# Mutational analysis of a nanobody against a bacterial Nudix hydrolase domain-containing protein

The site on this bacterial Nudix hydrolase domain-containing protein mixes basic, acidic and hydrophobic side chains across loops, strands and helices. A binder has to cover the nonpolar surface while accommodating charges of both signs, which are costly to shield from water without a partner.

Target sequence: MSLINKPKKLSETLRLPKITSAGGLVLNDENNILLMLKGRKWDMPKGRIESGESKQKTARREVAEETGLDFHKLSIQGKLVSTWHTTRHDDIRYLKKTHWYLMRYAGGDDATHPQIEEGIMDCRWVNTIELANYLDVTQLRVRYVIDFWQKNFSDILQANQIVA

Starting nanobody (VHH) sequence: QLQLQESGPGLVKPSETLSLTCTVSGGSTSEGKYYWSWIRQPPGKGLEWIGHIDSSGKTSYNPSLKNRVTISVDTSKNQFSLKLSSVTAADTAVYYCARQSEEDDKLVSRGQGTLVTVSS

Modelled complex:
Amino acid sequence: MSLINKPKKLSETLRLPKITSAGGLVLNDENNILLMLKGRKWDMPKGRIESGESKQKTARREVAEETGLDFHKLSIQGKLVSTWHTTRHDDIRYLKKTHWYLMRYAGGDDATHPQIEEGIMDCRWVNTIELANYLDVTQLRVRYVIDFWQKNFSDILQANQIVA
Amino acid sequence: QLQLQESGPGLVKPSETLSLTCTVSGGSTSEGKYYWSWIRQPPGKGLEWIGHIDSSGKTSYNPSLKNRVTISVDTSKNQFSLKLSSVTAADTAVYYCARQSEEDDKLVSRGQGTLVTVSS
């Protein structure tokens, strides 16, 4: 169950320091999804929004930086959903919001250069049939986003395939 | 304070096994919260993660290498090791050992690296 927008108590959660991030569900020309291995679980590229930068530009920039894909080949198709979770760093709890965008990558299963220093150990283009094999080892919030996409945006993917 | 030092042969023949050891000082391979990792950088290319081992001995390997990789830890010597079997020229690289945080997965310490050349 990936959607947890149920803070323990409203006042306690509202007092946590906040991190706001943006990221992408990225589809290439073969409609394969870009996943990245962080720690022992598969995730999607995302990162913290910098001062003065839009959520959309942040999502594109973080995809390019974390995976080595060409920024200029990434295009935003639309907002998917936001996810919330608490996280801990240096014994401080944070409330983290991530804005997720649907993106196209203009290319095939092109080579990636994962940002190892940031803990991104591998990147893979995963077709929709193989995706089920990853879900058991994927972050719950990411499984929620993928499910949201499949239920609400799959017609876009089917239309693209029919045109061929 | 924490130091990581790679050691092992700098030249390995094709089809043989590359074997490296990382000696840890100023910290302990038994300490939780860390992965003990091997990464490499082929000439002119980016970093490639090979695998890691945690304090309980659980390993994770790069899927492209996993059939050829073994990582082990010897807590009595405060060392962890890499074996990469059936090497080819494509395995020529600078090899680094590293300490990786389990909290945020970032590399927090890295050795200076050792060049391993695969050549007949």
């Amino acid at each position: 169950m990936s959607l947890i927008n149920k803070p323990k108590k409203l006042s306690e959660t509202l007092r946590l320091p906040k991190i706001t991030s943006a990221g992408g569900l990225v589809l290439n020309d073969e409609n394969n999804i870009l996943l990245m291995l962080k720690g022992r679980k598969w995730d999607m590229p995302k990162g913290r929004i910098e001062s003065g930068e839009s959520k959309q530009k942040t999502a594109r920039r973080e995809v390019a930086e974390e995976t080595g894909l060409d920024f200029h080949k990434l295009s935003i198709q639309g907002k998917l959903v936001s996810t919330w979770h608490t996280t801990r760093h240096d014994d401080i709890r944070y409330l983290k919001k991530t804005h997720w965008y649907l993106m196209r990558y203009a290319g095939g299963d092109d080579a990636t250069h994962p940002q190892i220093e940031e803990g991104i150990m591998d990147c893979r283009w995963v077709n929709t049939i193989e995706l089920a094999n990853y879900l058991d080892v994927t972050q719950l919030r990411v499984r929620y986003v993928i499910d949201f996409w499949q239920k609400n945006f799959s017609d876009i993917l089917q239309a693209n395939q029919i045109v061929a | 304070q924490l130091q990581l030092q790679e050691s092992g042969p700098g030249l390995v023949k094709p089809s043989e096994t590359l074997s490296l050891t990382c000696t840890v000082s100023g910290g302990s391979t038994s300490e939780g919260k860390y992965y003990w990792s091997w990464i490499r950088q082929p000439p002119g290319k980016g970093l490639e993660w090979i695998g890691h081992i945690d304090s309980s001995g659980k390993t994770s390997y790069n899927p492209s290498l996993k059939n050829r990789v073994t990582i082990s830890v010897d807590t009595s010597k405060n060392q962890f090791s890499l074996k990469l079997s059936s090497v080819t020229a494509a395995d020529t690289a600078v090899y680094y050992c590293a300490r990786q945080s389990e909290e945020d997965d970032k590399l927090v310490s890295r050795g200076q690296g050792t060049l391993v050349t695969v050549s007949s």

All structures and binding effects here are model predictions, and experiments might show otherwise. Numbering runs sequentially along each chain and follows no antibody scheme. Target residues are labelled as such, and all others belong to the nanobody. Each round is compared with the working design, the best one up to that point.

1. Lys106→His in CDR3 is predicted to be strongly deleterious. The lysine lies against target Glu118 and forms a salt bridge with it, whereas the histidine variant cannot be placed reliably on the target. Histidine is shorter and mostly uncharged at neutral pH, so it probably cannot sustain that pairing. The starting sequence remains the working design.

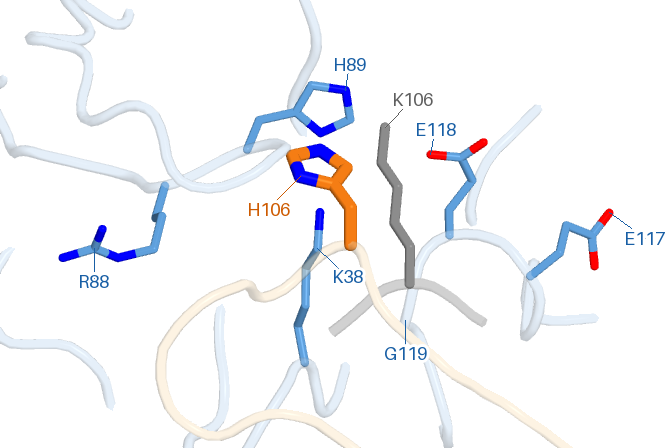
Lys106→His near target Glu117, Glu118 and Gly119, with the old side chain in gray, the new one in orange and target residues in blue. Here and below, any dashes link polar atoms that lie close in one sampled model; some don't hold up in repeat predictions, and the text doesn't count them.

2. Tyr35→Trp in CDR1 is predicted to be beneficial. Tyrosine rests against target Arg40, and the larger indole extends this contact to target Gly39, plausibly covering the loop more fully. Elsewhere, His52 gains packing and a hydrogen bond with target Arg40, and Asp104 gains a backbone hydrogen bond to target Lys38, while Glu103 loses its bond to the backbone of target His89. Trp35 enters the working design.

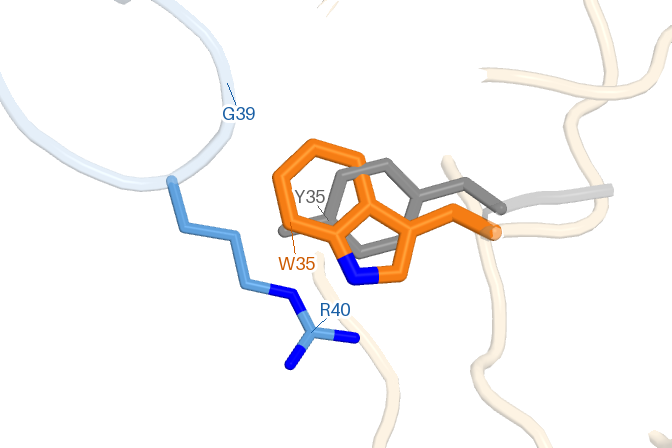
Tyr35→Trp beside target Gly39 and Arg40.

3. In CDR2, Lys58→Trp is predicted to be deleterious. Either residue touches target Arg40 and makes a backbone hydrogen bond to it. Tryptophan also removes a close approach of positive charges, and Leu107 gains contact with target Ile116, so the contacts do not explain the decline. Lys58 stays.

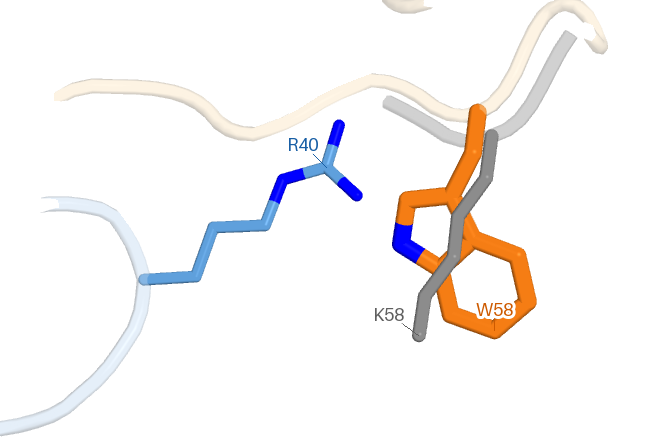
Lys58→Trp beside target Arg40.

4. Together, His52→Asp in CDR2 and Lys106→Arg in CDR3 are predicted to be strongly deleterious. Asp52 replaces histidine's packing and hydrogen bond to target Arg40 with a salt bridge, while Arg106 still touches target Glu118 but loses the salt bridge there. The nanobody shifts, taking Lys58 away from target Arg40, and Asp104 loses its bond to target Lys38 and approaches the like-charged target Asp90. The cost cannot be assigned to either mutation alone, and neither is kept.

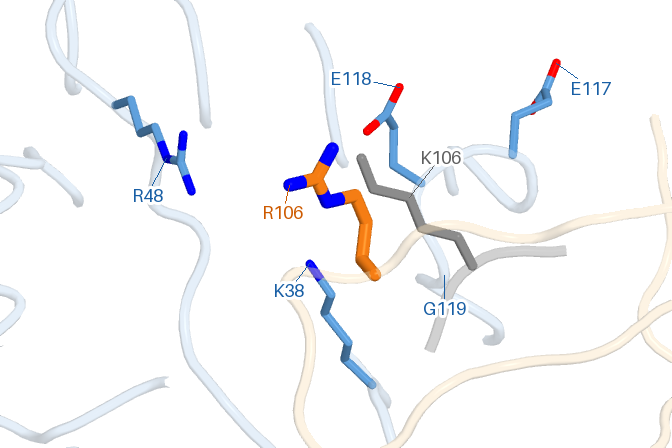
Lys106→Arg with target Lys38, Arg48, Glu117, Glu118 and Gly119.

5. Gln100→Val in CDR3 is predicted to be strongly deleterious. Glutamine sits against target Met121, but with valine no dependable complex emerges. Although a hydrophobic residue might seem a good match for methionine, the short, branched valine may lack the shape or polarity needed at the base of this loop. The working design is unchanged.

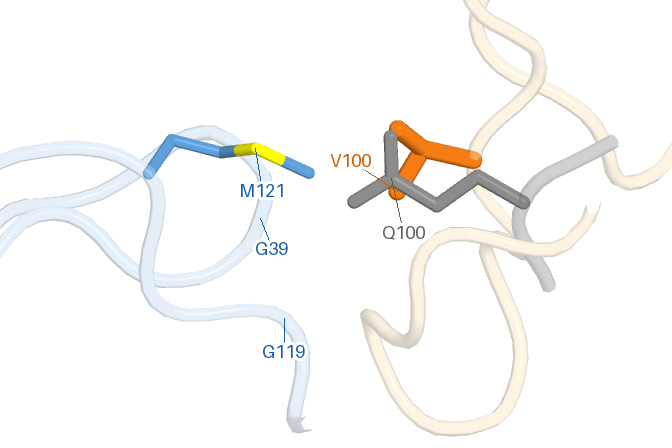
Gln100→Val with target Gly39, Gly119 and Met121.

6. The CDR3 mutation Leu107→Val is predicted to be deleterious. Valine preserves the packing and the backbone-to-backbone hydrogen bond with target Glu117, and framework Ile39 gains contact with target Ile116. Leucine's longer side chain may fit the surface better, though the contacts show no clear cause. Leu107 is retained.

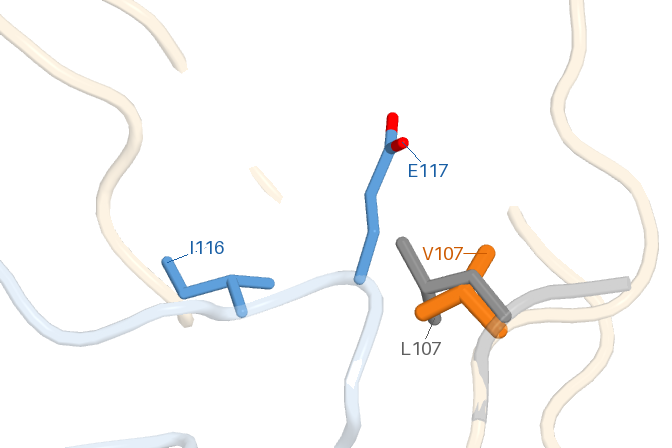
Leu107→Val beside target Ile116 and Glu117.

7. The combination of Asp54→Gln in CDR2 and Lys106→Asn in CDR3 is predicted to be strongly deleterious. In the working design, Asp54 forms a salt bridge with target Arg40, as Lys106 does with target Glu118. With neutral amides in their place, the nanobody's position becomes uncertain. Lost charge pairing is a likely cause, although the mutations' effects cannot be separated. Both are discarded.

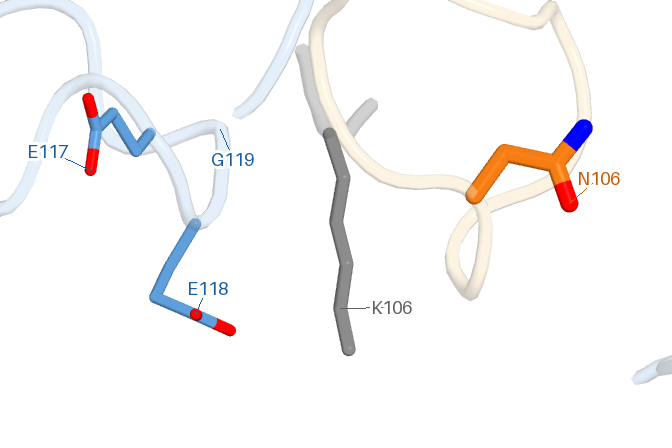
Lys106→Asn, with the variant overlaid on the earlier design's pose, near target Glu117, Glu118 and Gly119.

8. Trp35→Phe in CDR1 with Ser60→Gly in CDR2 is predicted to be deleterious. Phenylalanine still meets target Arg40 but no longer reaches target Gly39, and glycine gives up serine's contact with target Arg40. Hydrogen bonds from His52 and Lys58 to that arginine also disappear, along with the bond between Asp104 and target Lys38. The smaller residues may jointly loosen the fit around this loop, and neither is carried forward.

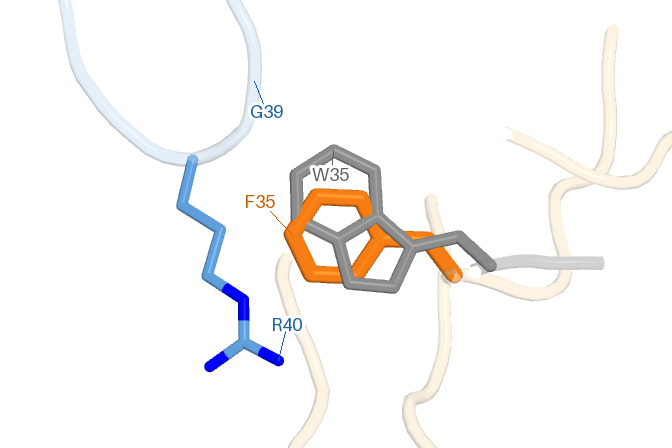
Trp35→Phe beside target Gly39 and Arg40.

9. Glu103→Thr in CDR3 is predicted to be neutral. Glutamate only grazes target Arg88 and His89, and threonine brushes just the arginine, which suggests a peripheral position. Ser64 gains a hydrogen bond to target Arg124 and Leu107 meets target Ile116, without a net advantage. The working design keeps Glu103.

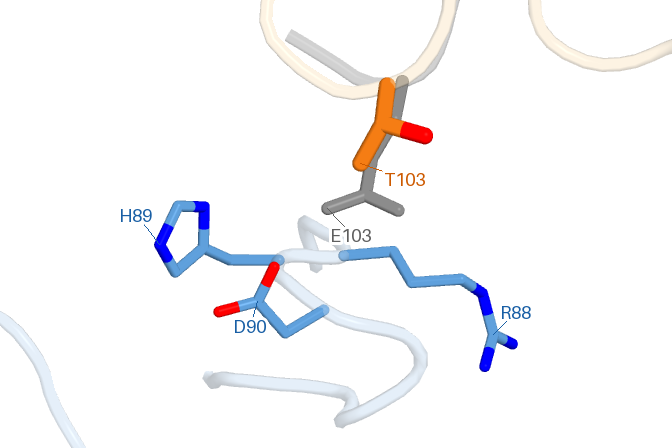
Glu103→Thr near target Arg88, His89 and Asp90.

10. In CDR3, Gln100→Leu is predicted to be strongly deleterious. Glutamine's contact with target Met121 gives way to a complex with no well-defined arrangement. Leucine is closer to glutamine in size than valine is, so the shared outcome points toward the loss of the polar amide or a poor fit of branched hydrocarbon side chains. The mutation is dropped.

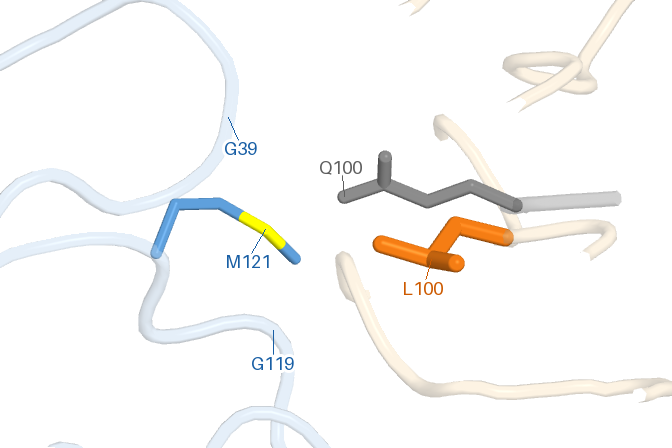
Gln100→Leu with target Gly39, Gly119 and Met121.

11. Ser60→Thr in CDR2 and Leu107→Arg in CDR3 are jointly predicted to be strongly deleterious. Beforehand, Ser60 touches target Arg40, and Leu107 lies against target Glu117 with their backbones hydrogen-bonded. The variant has no trustworthy placement. A long, charged side chain near target Ile116 or an extra methyl group near target Arg40 could be responsible. Neither mutation is adopted.

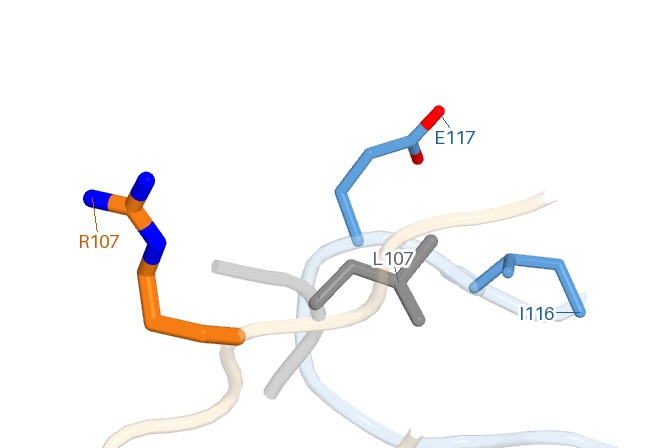
Leu107→Arg beside target Ile116 and Glu117.

12. Asp105→Lys, a charge reversal in CDR3, is predicted to be beneficial. Lysine maintains contact with target Lys38 and Gly39 but gives up aspartate's salt bridge to target Lys38 and its contact with target Gly119. Asp104 loses its backbone bond to target Lys38, while Ser64 gains a hydrogen bond to target Arg124. These changes do not readily explain the gain, although a more positive loop may suit nearby target Glu117 and Glu118. Lys105 joins the working design.

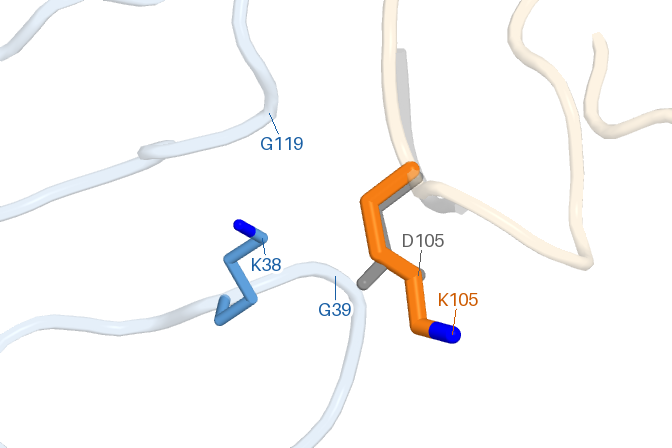
Asp105→Lys with target Lys38, Gly39 and Gly119.

13. At the same position, Lys105→Trp is predicted to be deleterious. Tryptophan still lies against target Lys38 and Gly39, but target Arg40 loses its packing and hydrogen bond with His52 and its backbone hydrogen bond with Lys58. The rigid ring may disturb the fit along this target loop, and the missing positive charge may also matter. Lys105 remains.

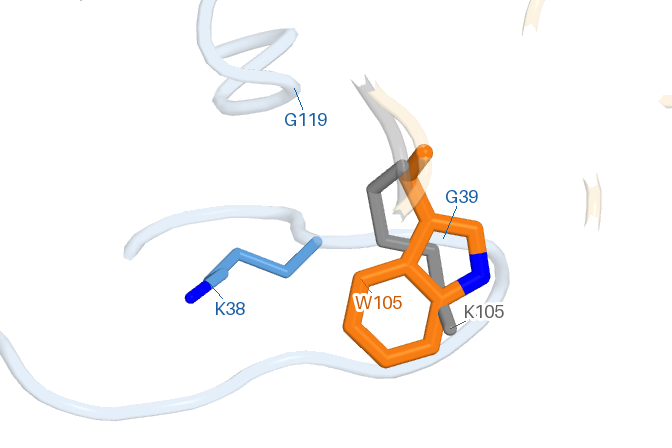
Lys105→Trp with target Lys38, Gly39 and Gly119.

14. Leu107→Glu in CDR3 is predicted to be deleterious. Leucine contacts target Ile116 and Glu117 and shares a backbone hydrogen bond with the latter, whereas glutamate merely skims the isoleucine. The nanobody moves, so Glu48 pairs with target Arg124 and Trp49 engages target Asp122, while Lys58, Pro63 and Glu103 lose interactions. A carboxylate is probably ill suited to this hydrophobic and acidic patch, and the working design keeps leucine.

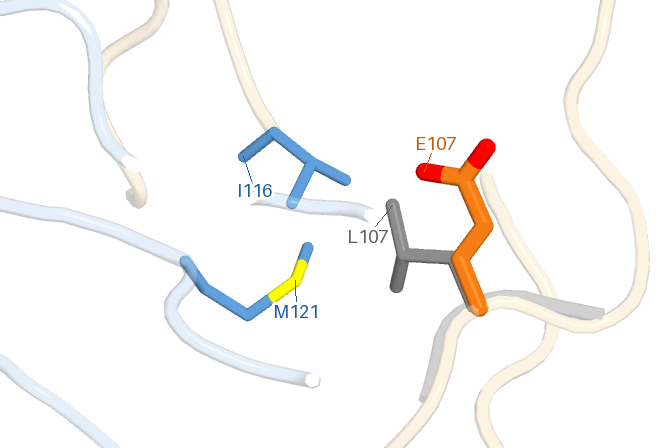
Leu107→Glu, with the old binder overlaid on the new pose, near target Ile116 and Met121.

15. Trp36→Asp in CDR1 combined with Gln100→Asn in CDR3 is predicted to be beneficial. Position 36 has no persistent contact with the target before or after, and Asn100 only lightly touches target Gly119 and Met121, where glutamine rested against the methionine. The nanobody repositions and brings in more of its framework: Ile39 meets target Met121, Trp49 meets target Trp42, and Glu48 forms a salt bridge with target Arg124. His52 and Lys58 lose their hydrogen bonds to target Arg40, and the charge of Lys58 moves away from it. The gain may come from this rearrangement, but neither mutation can be credited alone. Both are carried forward.

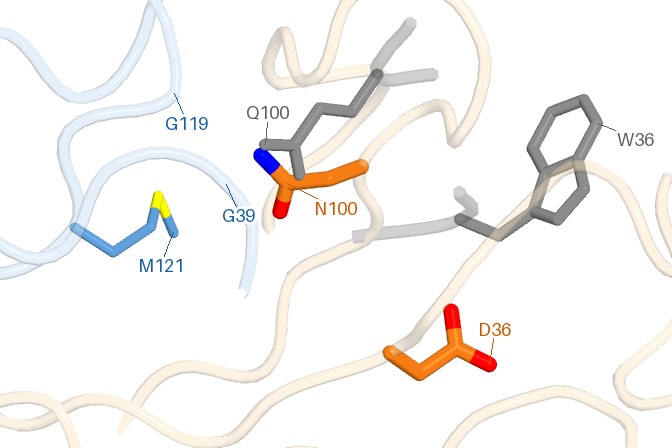
Gln100→Asn and Trp36→Asp, shown with target Gly39, Gly119 and Met121.

The best design overall carries Tyr35→Trp, Trp36→Asp, Gln100→Asn and Asp105→Lys. It is predicted to be a large improvement on the starting nanobody, and its interface is modelled with confidence.

Final sequence: QLQLQESGPGLVKPSETLSLTCTVSGGSTSEGKYWDSWIRQPPGKGLEWIGHIDSSGKTSYNPSLKNRVTISVDTSKNQFSLKLSSVTAADTAVYYCARNSEEDKKLVSRGQGTLVTVSS

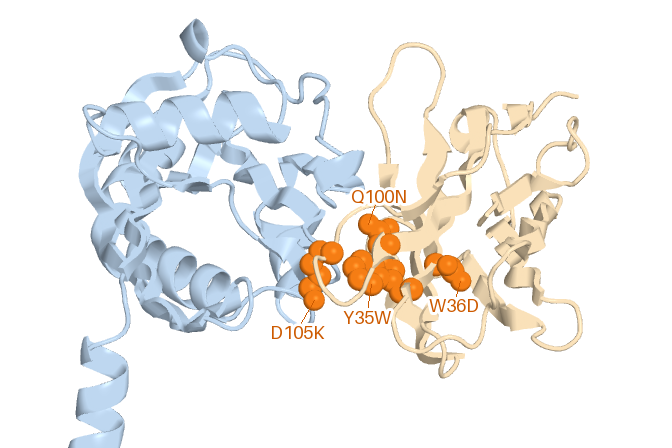
The whole final complex, with the target in pale blue, the binder in pale orange and side chains that differ from the start as orange spheres.

The predictions favor a binder that surrounds target Arg40 with aromatic and acidic side chains: Trp35 and His52 for packing, and Asp54 and Glu102 for salt bridges. In CDR3, they favor lysine at 106 opposite target Glu118, leucine at 107 against target Ile116 and Glu117, and lysine over aspartate or tryptophan at 105. Position 100 fares best with a polar amide, although asparagine appears only alongside Asp36, and position 103 tolerates threonine. The framework also carries much of the modelled interface, with nonpolar Ile39, Leu47 and Trp49 covering the surface around target Ile116 and Met121, and polar Glu48, Asn62 and Ser64 engaging target Asp122 or Arg124. The predictions disfavor valine or leucine at 100, tryptophan at 58, a shorter or charged residue at 107, and every tested variant that replaces Lys106.